# Nanobody replacements against a Thermoleptolyngbya peptidoglycan-binding protein

The starting design was a 117-residue nanobody directed at a peptidoglycan-binding protein from Thermoleptolyngbya. All structures and binding changes were computed, and none was measured in the lab.

Target sequence: MKTVYSLQQFIAVLSGLGYFANSDANSDSLQNNPQPEQRKGQSQRARDDLQLAICTFQAHYGLPLTGEADQPTQEKARQLIRNLHHGLKQTVSPDLSISEFYGPRTVSAVQQFQAQHRLPATGVATASVRSAIEEDLKQQLRQALGRAGNRRTPCPCAN

Starting nanobody: QVQLVESGGGLVQAGGSLRLSCAASGITMSKSLMAWYRQDPGKQRALVARIFSQGSTYYDDSVKGRFTISRDNAKNTVHLQMNSLKPEDTAVYYCNAFEFLRSERYWGQGTQVTVSS

Structure prediction before any mutation:
């Protein structure tokens, strides 16, 4: 059964994948004590930021530019999150359950990977962080094949 | 090289109409958010209207029902039809583009709109 994201779940997924950092307003909208007029503009800016984040995500993956969390957009997001969880499980968090959500356990696992690789521990799995996870897996495979020599009894944990 | 060139500004009596045009080059307009902003002397630029590549629009409350934004992706142009103009609409109007793939924002040089009483 495929996951259907609530709006809040989908915002968490896009944020976790790094798509809210693309907004010009986003860097300034995180101020703790906005002025009253800026507060009204922050609500409108938040809606703009979401629509821009969705369109940017859609453009990056060749999806229709609807600006909505439509079915093809959610399908791509689910695929990216599943791939992320598989990578995190095999690098830093063996007990991580594979899911399609970007929750606190995902944030913590991303932070662990970032810390191990001397990256800022933001908990945000940008495209560059996701690429780094894949490179780490490739390096682990090369090292395992070199140390194990040739053919031995298959590992029961082999995927 | 990205260029946004506005035209269609000028002087008009209150209650009149103007149509602003923005010719875009060096960007893929079908993959960009297009917008019109305006700037009063001594103030920051304020969003007037925007239109996404699929046609979804937003209007500031002060212009809703009077202004219409439209786009022609084939000609790489964006328009702002301004009806029932008021003296408070007097401003420099700027075309703006946000290109999704590069996450870059571009501005035109501005065109003056002056609405007399």
């Amino acid at each position: 059964m495929k996951t259907v994201y609530s709006l809040q779940q989908f915002i968490a997924v896009l944020s976790g994948l790094g798509y809210f950092a693309n907004s010009d307003a986003n860097s300034d909208s995180l101020q703790n004590n906005p002025q009253p007029e800026q507060r009204k503009g922050q609500s409108q800016r938040a809606r703009d930021d979401l629509q821009l984040a969705i369109c940017t995500f859609q453009a990056h993956y060749g999806l229709p530019l609807t600006g909505e969390a439509d079915q093809p957009t959610q399908e791509k997001a689910r695929q990216l999150i599943r791939n992320l969880h598989h990578g995190l499980k095999q690098t830093v968090s063996p007990d991580l359950s594979i899911s399609e959500f970007y929750g606190p356990r995902t944030v913590s696992a991303v932070q662990q990977f970032q810390a191990q690789h001397r990256l800022p521990a933001t908990g945000v799995a940008t495209a560059s962080v996701r690429s780094a996870i894949e490179e780490d897996l490739k390096q682990q495979l090369r090292q395992a094949l070199g140390r194990a020599g040739n053919r031995r009894t298959p590992c029961p944990c082999a995927n | 090289q990205v260029q946004l060139v506005e035209s269609g500004g000028g002087l008009v009596q209150a209650g009149g109409s103007l149509r602003l045009s923005c010719a875009a080059s060096g960007i893929t307009m079908s993959k960009s958010l297009m917008a019109w902003y305006r700037q009063d002397p001594g103030k920051q630029r304020a969003l007037v209207a925007r239109i996404f590549s699929q046609g979804s629009t937003y209007y500031d409350d002060s212009v809703k029902g009077r202004f219409t934004i439209s786009r022609d992706n084939a000609k790489n142009t964006v328009h702002l039809q301004m009806n029932s103009l008021k003296p408070e609409d007097t401003a420099v109007y700027y075309c703006n583009a946000f290109e999704f793939l590069r996450s870059e924002r571009y501005w035109g040089q501005g065109t003056q709109v002056t609405v007399s009483s």

Residues are numbered sequentially along each chain, not by an antibody scheme.

The binder sat across a largely helical surface. Its Leu33 (CDR1), Phe52 (CDR2), Phe98 and Phe100 (CDR3) gathered around target Leu52, with Phe52 and Phe100 also reaching target Cys55. In CDR2, Arg50 formed a salt bridge with target Asp48, Ser56 hydrogen-bonded to target Gln51, and Tyr58 rested on target Gln44. Binder Lys31 and Phe100 met the target's loop residue Leu65.

Each trial was compared with the baseline, the best design up to that point. Replacements always refer to the binder.

## Trial 1: Leu101Met and Ser103Met

In CDR3, Leu101 grazed target Ala59 and His60, and Ser103 grazed target Asn22 and Thr56. The two replacements increased predicted affinity and entered the baseline.

Met101 settled against Ala59 and His60, and Met103 against Tyr19, Asn22, Thr56 and His60, although binder Lys31 left Leu65. Long, flexible side chains probably filled loosely occupied space, but neither was tested alone.

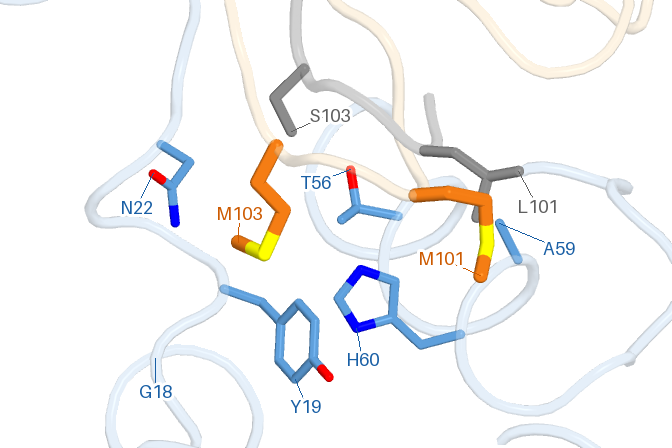
Leu101Met and Ser103Met near target Tyr19, Thr56, Ala59 and His60, with old side chains gray, new ones orange and target residues blue. Throughout, dashed lines are the polar contacts of just the one model drawn; the text goes by what most predictions agree on, which may be fewer bonds.

## Trial 2: Gln54Glu, Ser56Asn, Tyr58Lys and Phe98Tyr

Binder Gln54 hydrogen-bonded to the target's Thr66 backbone and Ser56 to its Gln51, while Tyr58 touched its Gln44 and Phe98 its Asn22 and Leu52. The set produced roughly equivalent predicted binding, and the baseline stood.

Both hydrogen bonds disappeared, Glu54 lay against Leu65, and Tyr98 kept only Leu52. Lys58 gained a salt bridge with Asp48, which may have offset the losses.

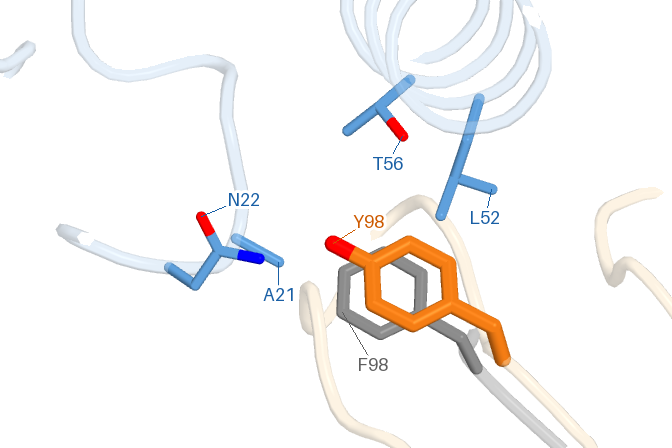
Phe98Tyr beside target Asn22 and Leu52.

## Trial 3: Ser30Leu, Leu33Gly, Tyr58Trp and Phe100Leu

Binder Ser30 brushed target Leu65, Leu33 touched Leu52, and Tyr58 touched Gln44. Phe100 spanned target Leu52, Cys55, Thr56 and Ala59. With these replacements, the predicted complex was far weaker, and they were dropped.

No reliable pose emerged. Shrinking two side chains around Leu52 plausibly hollowed out the hydrophobic centre.

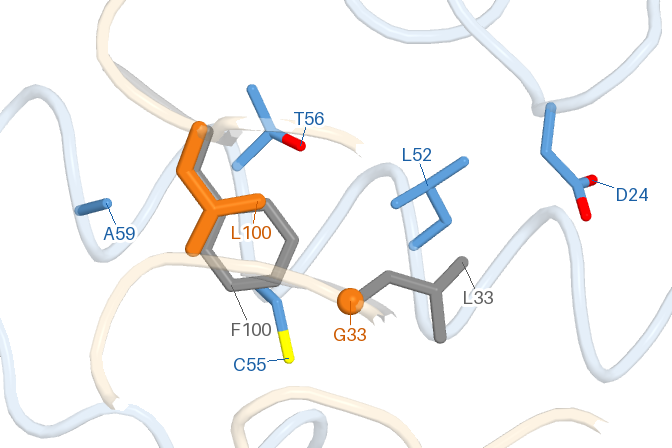
Phe100Leu and Leu33Gly overlaid on the baseline pose near target Leu52 and Cys55.

## Trial 4: Arg50Tyr and Arg105Phe

Binder Arg50 paired with target Asp48, and Arg105 in CDR3 hydrogen-bonded to the target's Ser23 backbone. Following the replacements, the complex showed greatly impaired predicted binding, so neither was kept.

The binder could not be placed with confidence. Aromatic rings lack arginine's charge and flexible reach, though either loss could have been responsible.

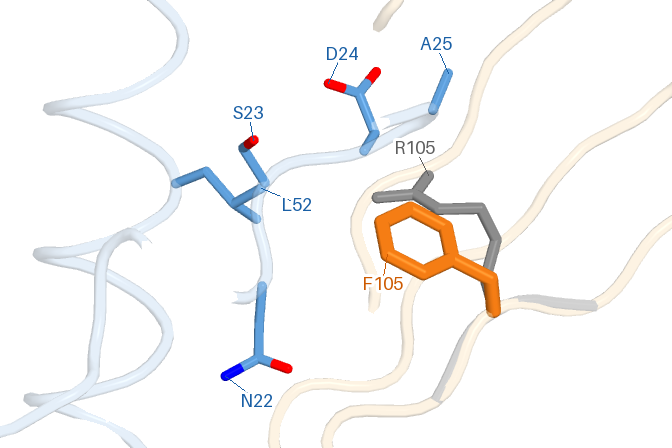
Arg105Phe overlaid on the baseline pose near target Ser23, Asp24 and Ala25.

## Trial 5: Ser53Thr and Phe98Tyr

Ser53 in CDR2 skimmed target Leu65, and Phe98 touched target Asn22 and Leu52. Predicted binding was essentially unaffected, leaving the baseline in place.

Thr53 met Leu65 more fully, while Tyr98 retained Leu52 but not Asn22. Both conservative changes appeared tolerable.

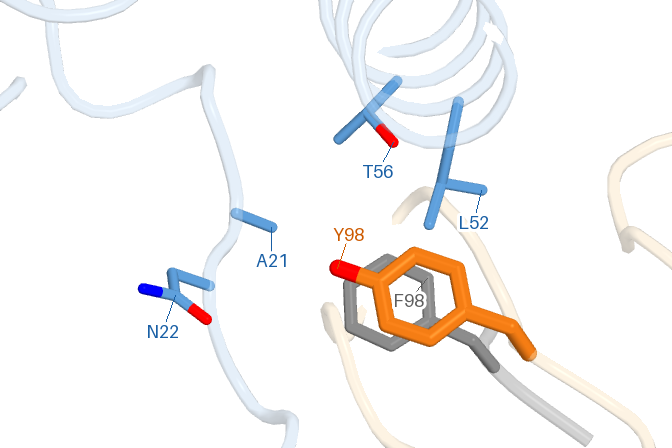
Phe98Tyr near target Ala21, Asn22, Leu52 and Thr56.

## Trial 6: Leu33Met, Ser56Gln, Tyr58Ser and Phe98Met

Binder Leu33 and Phe98 flanked target Leu52, Ser56 bonded to Gln51, and Tyr58 leaned on Gln44. The replacements decreased predicted affinity and were set aside.

The pose moved. Both methionines still reached Leu52 and binder Gln54 gained Leu65, but Gln56 and Ser58 made only glancing contacts. A looser CDR2 edge may have contributed.

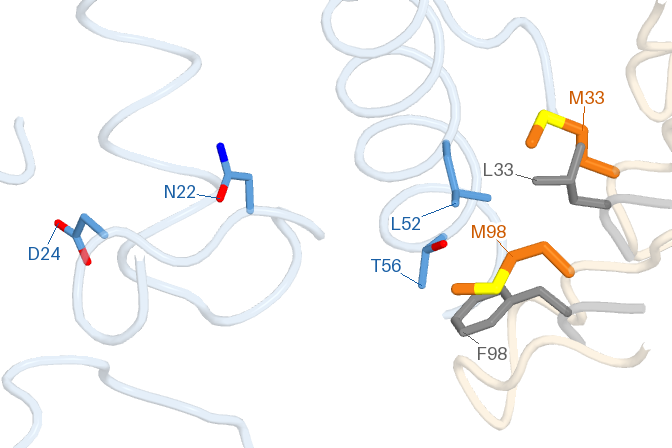
Phe98Met and Leu33Met around target Leu52.

## Trial 7: Tyr58Arg

Binder Tyr58 rested on target Gln44, close to Asp48. Compared with the baseline, arginine produced tighter predicted binding and was carried forward.

Arg58 lay against Asp48 and formed a salt bridge, probably the source of the gain. Binder Arg50 took over from Ser56 in hydrogen-bonding to Gln51, and binder Gln54 bonded to the Leu65 backbone.

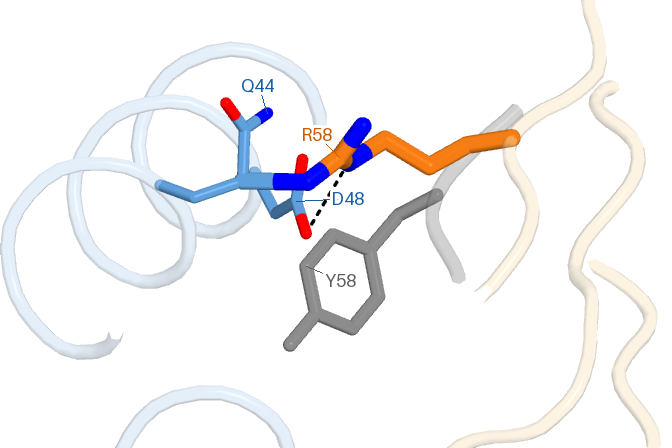
Tyr58Arg beside target Gln44 and Asp48.

## Trial 8: Arg50His, Phe52Pro, Phe100Leu and Arg105His

Binder Arg50 engaged target Asp48 and Gln51, Phe52 and Phe100 both covered target Leu52 and Cys55, and Arg105 just reached Leu52. When these replacements were introduced, the modelled complex was much weaker, and the baseline stayed.

No dependable pose was found. Polar and hydrophobic contacts were stripped together, and proline may have distorted CDR2, so no single cause stood out.

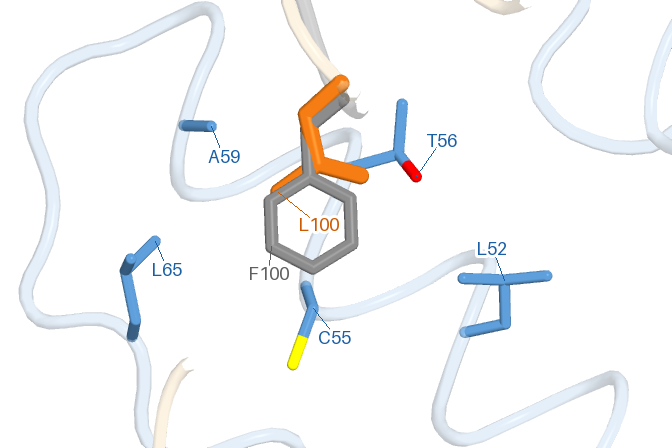
Phe100Leu overlaid on the baseline pose near target Leu52, Cys55 and Ala59.

## Trial 9: Met103Arg

Binder Met103 nestled against target Tyr19, Thr56 and His60. Following its replacement, predicted binding was impaired, and methionine was retained.

Arg103 kept those neighbours, adding a salt bridge with Asp24 and a hydrogen bond to the Gly18 backbone. Elsewhere, binder Phe52 lost target Leu52 and Gln54 lost its bond to Leu65. The cost of partly burying a charge, or these distant losses, may have outweighed the additions.

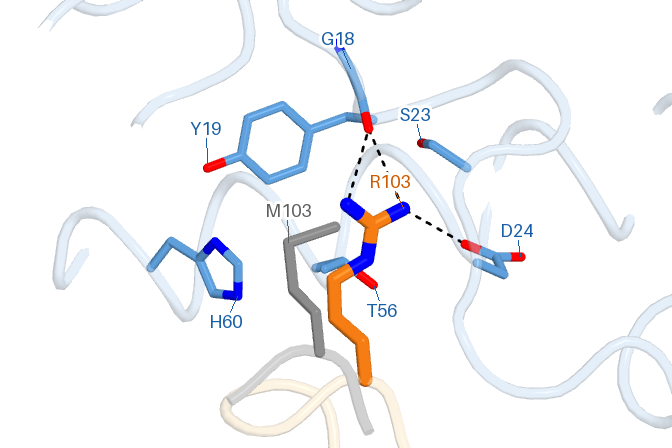
Met103Arg among target Gly18, Tyr19, Asp24, Thr56 and His60.

## Trial 10: Ser30Glu, Phe52Ile, Gln54Glu and Arg58Lys

Binder Ser30 brushed target Leu65, Gln54 bonded to its backbone, Phe52 covered target Gln51, Leu52 and Cys55, and Arg58 paired with Asp48. The net result was poorer predicted binding, and the set was discarded.

Glu30 remained marginal, Ile52 missed target Leu52, and Glu54 had no stable partner. Lys58 kept the salt bridge with less packing. These losses probably added up, despite binder Ser56 regaining its bond to Gln51.

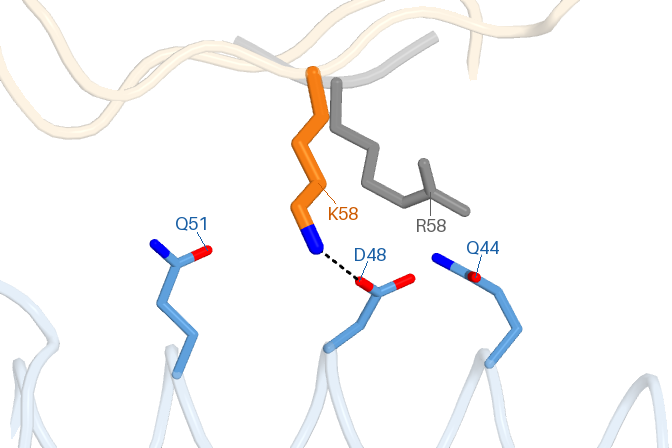
Arg58Lys near target Gln44, Asp48 and Gln51.

## Trial 11: Phe52Arg

Binder Phe52 lay over target Gln51, Leu52 and Cys55. Arginine decreased predicted affinity and was not adopted.

Arg52 traded that packing for a hydrogen bond to the Thr66 backbone, and binder Gln54 lost its bond to Leu65. This patch seemed to prefer nonpolar cover.

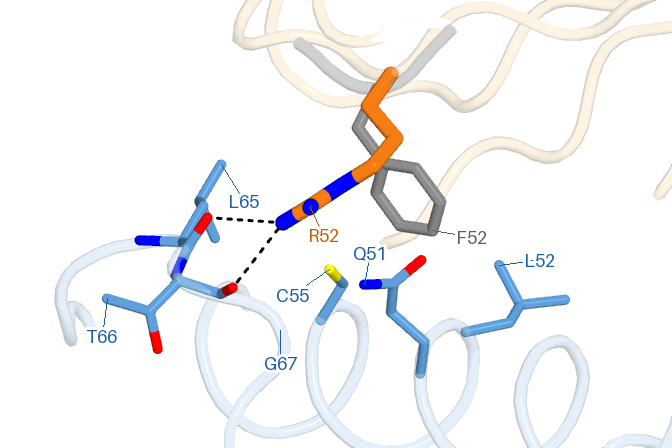
Phe52Arg near target Gln51, Leu52, Cys55 and Thr66.

## Trial 12: Phe52Ile, Ser56Leu, Thr57Ile and Phe98Tyr

Binder Phe52 covered target Gln51, Leu52 and Cys55, Ser56 skimmed Gln51, Thr57 had no consistent contact, and Phe98 touched Leu52. The combination produced tighter predicted binding and became the baseline.

The pose shifted. Ile52 held Gln51 and Cys55, Tyr98 held Leu52, and Ile57 stayed clear. Leu56 lightly touched Gln51, Cys55 and the Leu65–Gly67 loop. Binder Arg105 gained Ala25, while Arg50 lost its salt bridge and Gln54 its backbone bond. Broader nonpolar coverage may have helped, but no replacement was isolated.

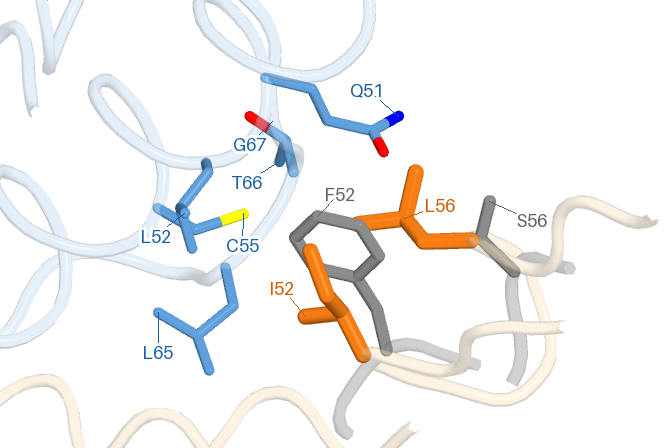
Phe52Ile and Ser56Leu near target Gln51, Cys55, Leu65 and Thr66.

## Trial 13: Arg58Tyr

Binder Arg58 lay along target Gln44 and Asp48, forming a salt bridge with the latter. With tyrosine restored, the predicted complex was far weaker, so arginine stayed.

Tyr58 found no lasting contact, and binder Arg105 left Ala25. Arg50 swapped its bond to the Asp48 backbone for a salt bridge, apparently without compensating. This reinforced the case for Arg58 from trial 7.

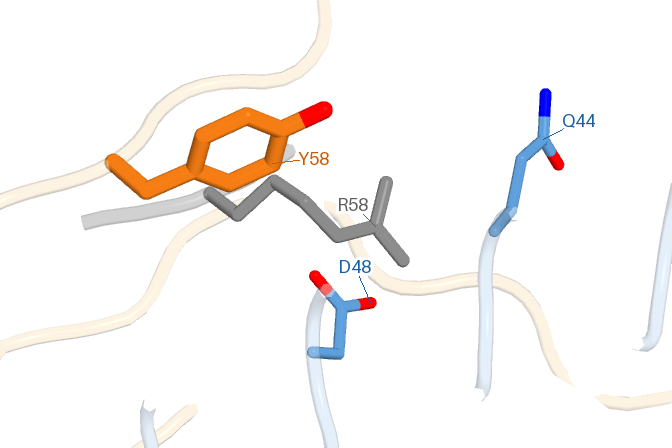
Arg58Tyr beside target Gln44 and Asp48.

## Trial 14: Leu33Phe, Leu56Ile, Tyr98Ser and Phe100Leu

Binder Leu33, Tyr98 and Phe100 surrounded target Leu52, while Leu56 skirted the Leu65–Gly67 loop. Following the replacements, predicted binding was severely impaired, and none was kept.

Phe33 reached Leu52 and Cys55, and Ile56 met Thr66. However, Ser98 only grazed Leu52, and Leu100 lost Leu52, Cys55 and Leu65. Binder Ile52 also left Gln51, and Arg58 left Gln44. Removing two central rings probably cost more than Phe33 supplied.

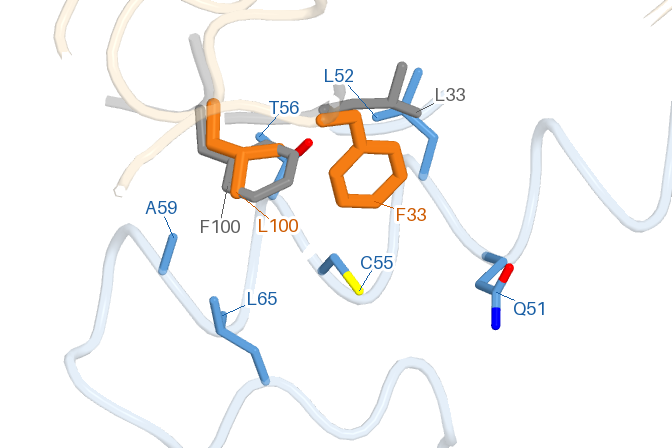
Phe100Leu and Leu33Phe near target Leu52, Cys55 and Leu65.

## Trial 15: Leu33Ile

Binder Leu33 pressed against target Leu52. Its isomer gave much poorer predicted binding and was rejected.

Ile33 still touched Leu52, but binder Phe100 no longer did, and Arg105 left Ala25 as Arg50 regained its salt bridge. Branching nearer the backbone may have upset the central packing, though the contacts hardly explained so large a drop.

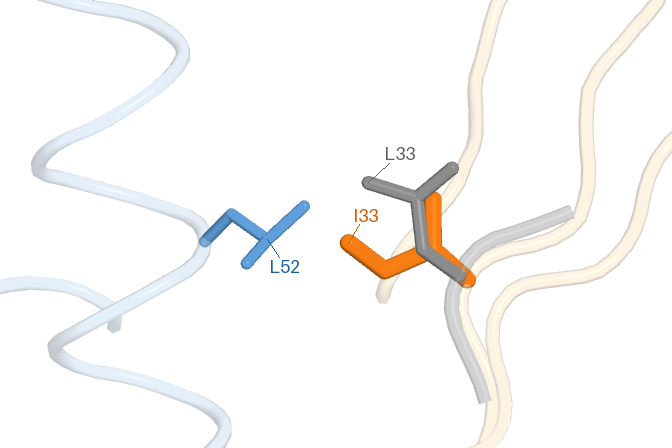
Leu33Ile beside target Leu52.

## Trial 16: Arg50Ala, Leu56Thr, Phe100Gln and Arg105Leu

Binder Arg50 hydrogen-bonded to target Asp48 and Gln51, Leu56 skirted the Leu65–Gly67 loop, Phe100 spanned the hydrophobic centre, and Arg105 touched Ala25. The replacements sharply decreased predicted affinity, and the baseline was unchanged.

The variant had no trustworthy pose. A polar residue at the centre and the loss of Arg50's bonds were both plausible causes.

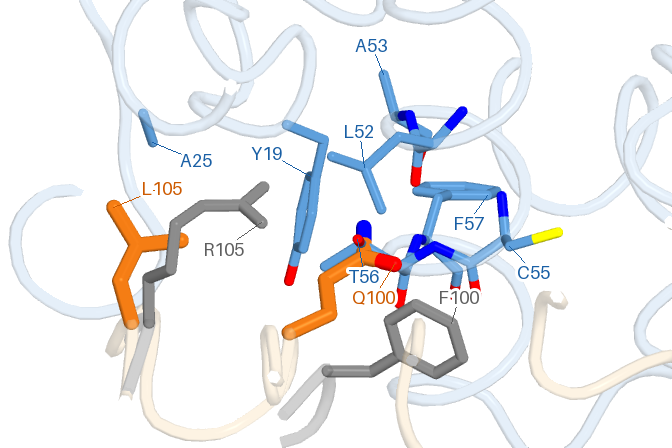
Phe100Gln and Arg105Leu overlaid on the baseline pose near target Ala25, Leu52 and Cys55.

## The resulting design

The best design came from trial 12 and carried Phe52Ile, Ser56Leu, Thr57Ile, Tyr58Arg, Phe98Tyr, Leu101Met and Ser103Met. Its interface was modelled with confidence, and its predicted binding was far better than the starting design's.

Final nanobody: QVQLVESGGGLVQAGGSLRLSCAASGITMSKSLMAWYRQDPGKQRALVARIISQGLIRYDDSVKGRFTISRDNAKNTVHLQMNSLKPEDTAVYYCNAYEFMRMERYWGQGTQVTVSS

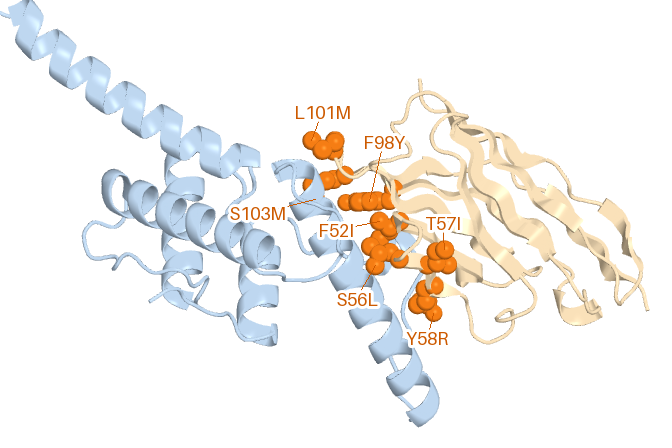
The final complex, with the target pale blue, the binder pale orange and side chains that differ from the start as orange spheres.

## What the predictions favored

The predictions favored close nonpolar packing around target Leu52 and Cys55, using binder Leu33, Phe100, an aromatic residue at 98 and a hydrophobic one at 52. Methionines at binder 101 and 103 extended this toward target Tyr19, Thr56, Ala59 and His60. At the polar edge, binder Arg58 against target Asp48 had the clearest individual support.

The replacements to avoid were isoleucine at 33, arginine at 52 or 103, and a return to tyrosine at 58. Every variant that replaced Arg50, Phe100 or Arg105 fared far worse, though always with other changes, so keeping them was the cautious reading. An added salt bridge did not guarantee tighter predicted binding, particularly when packing around target Leu52 was lost.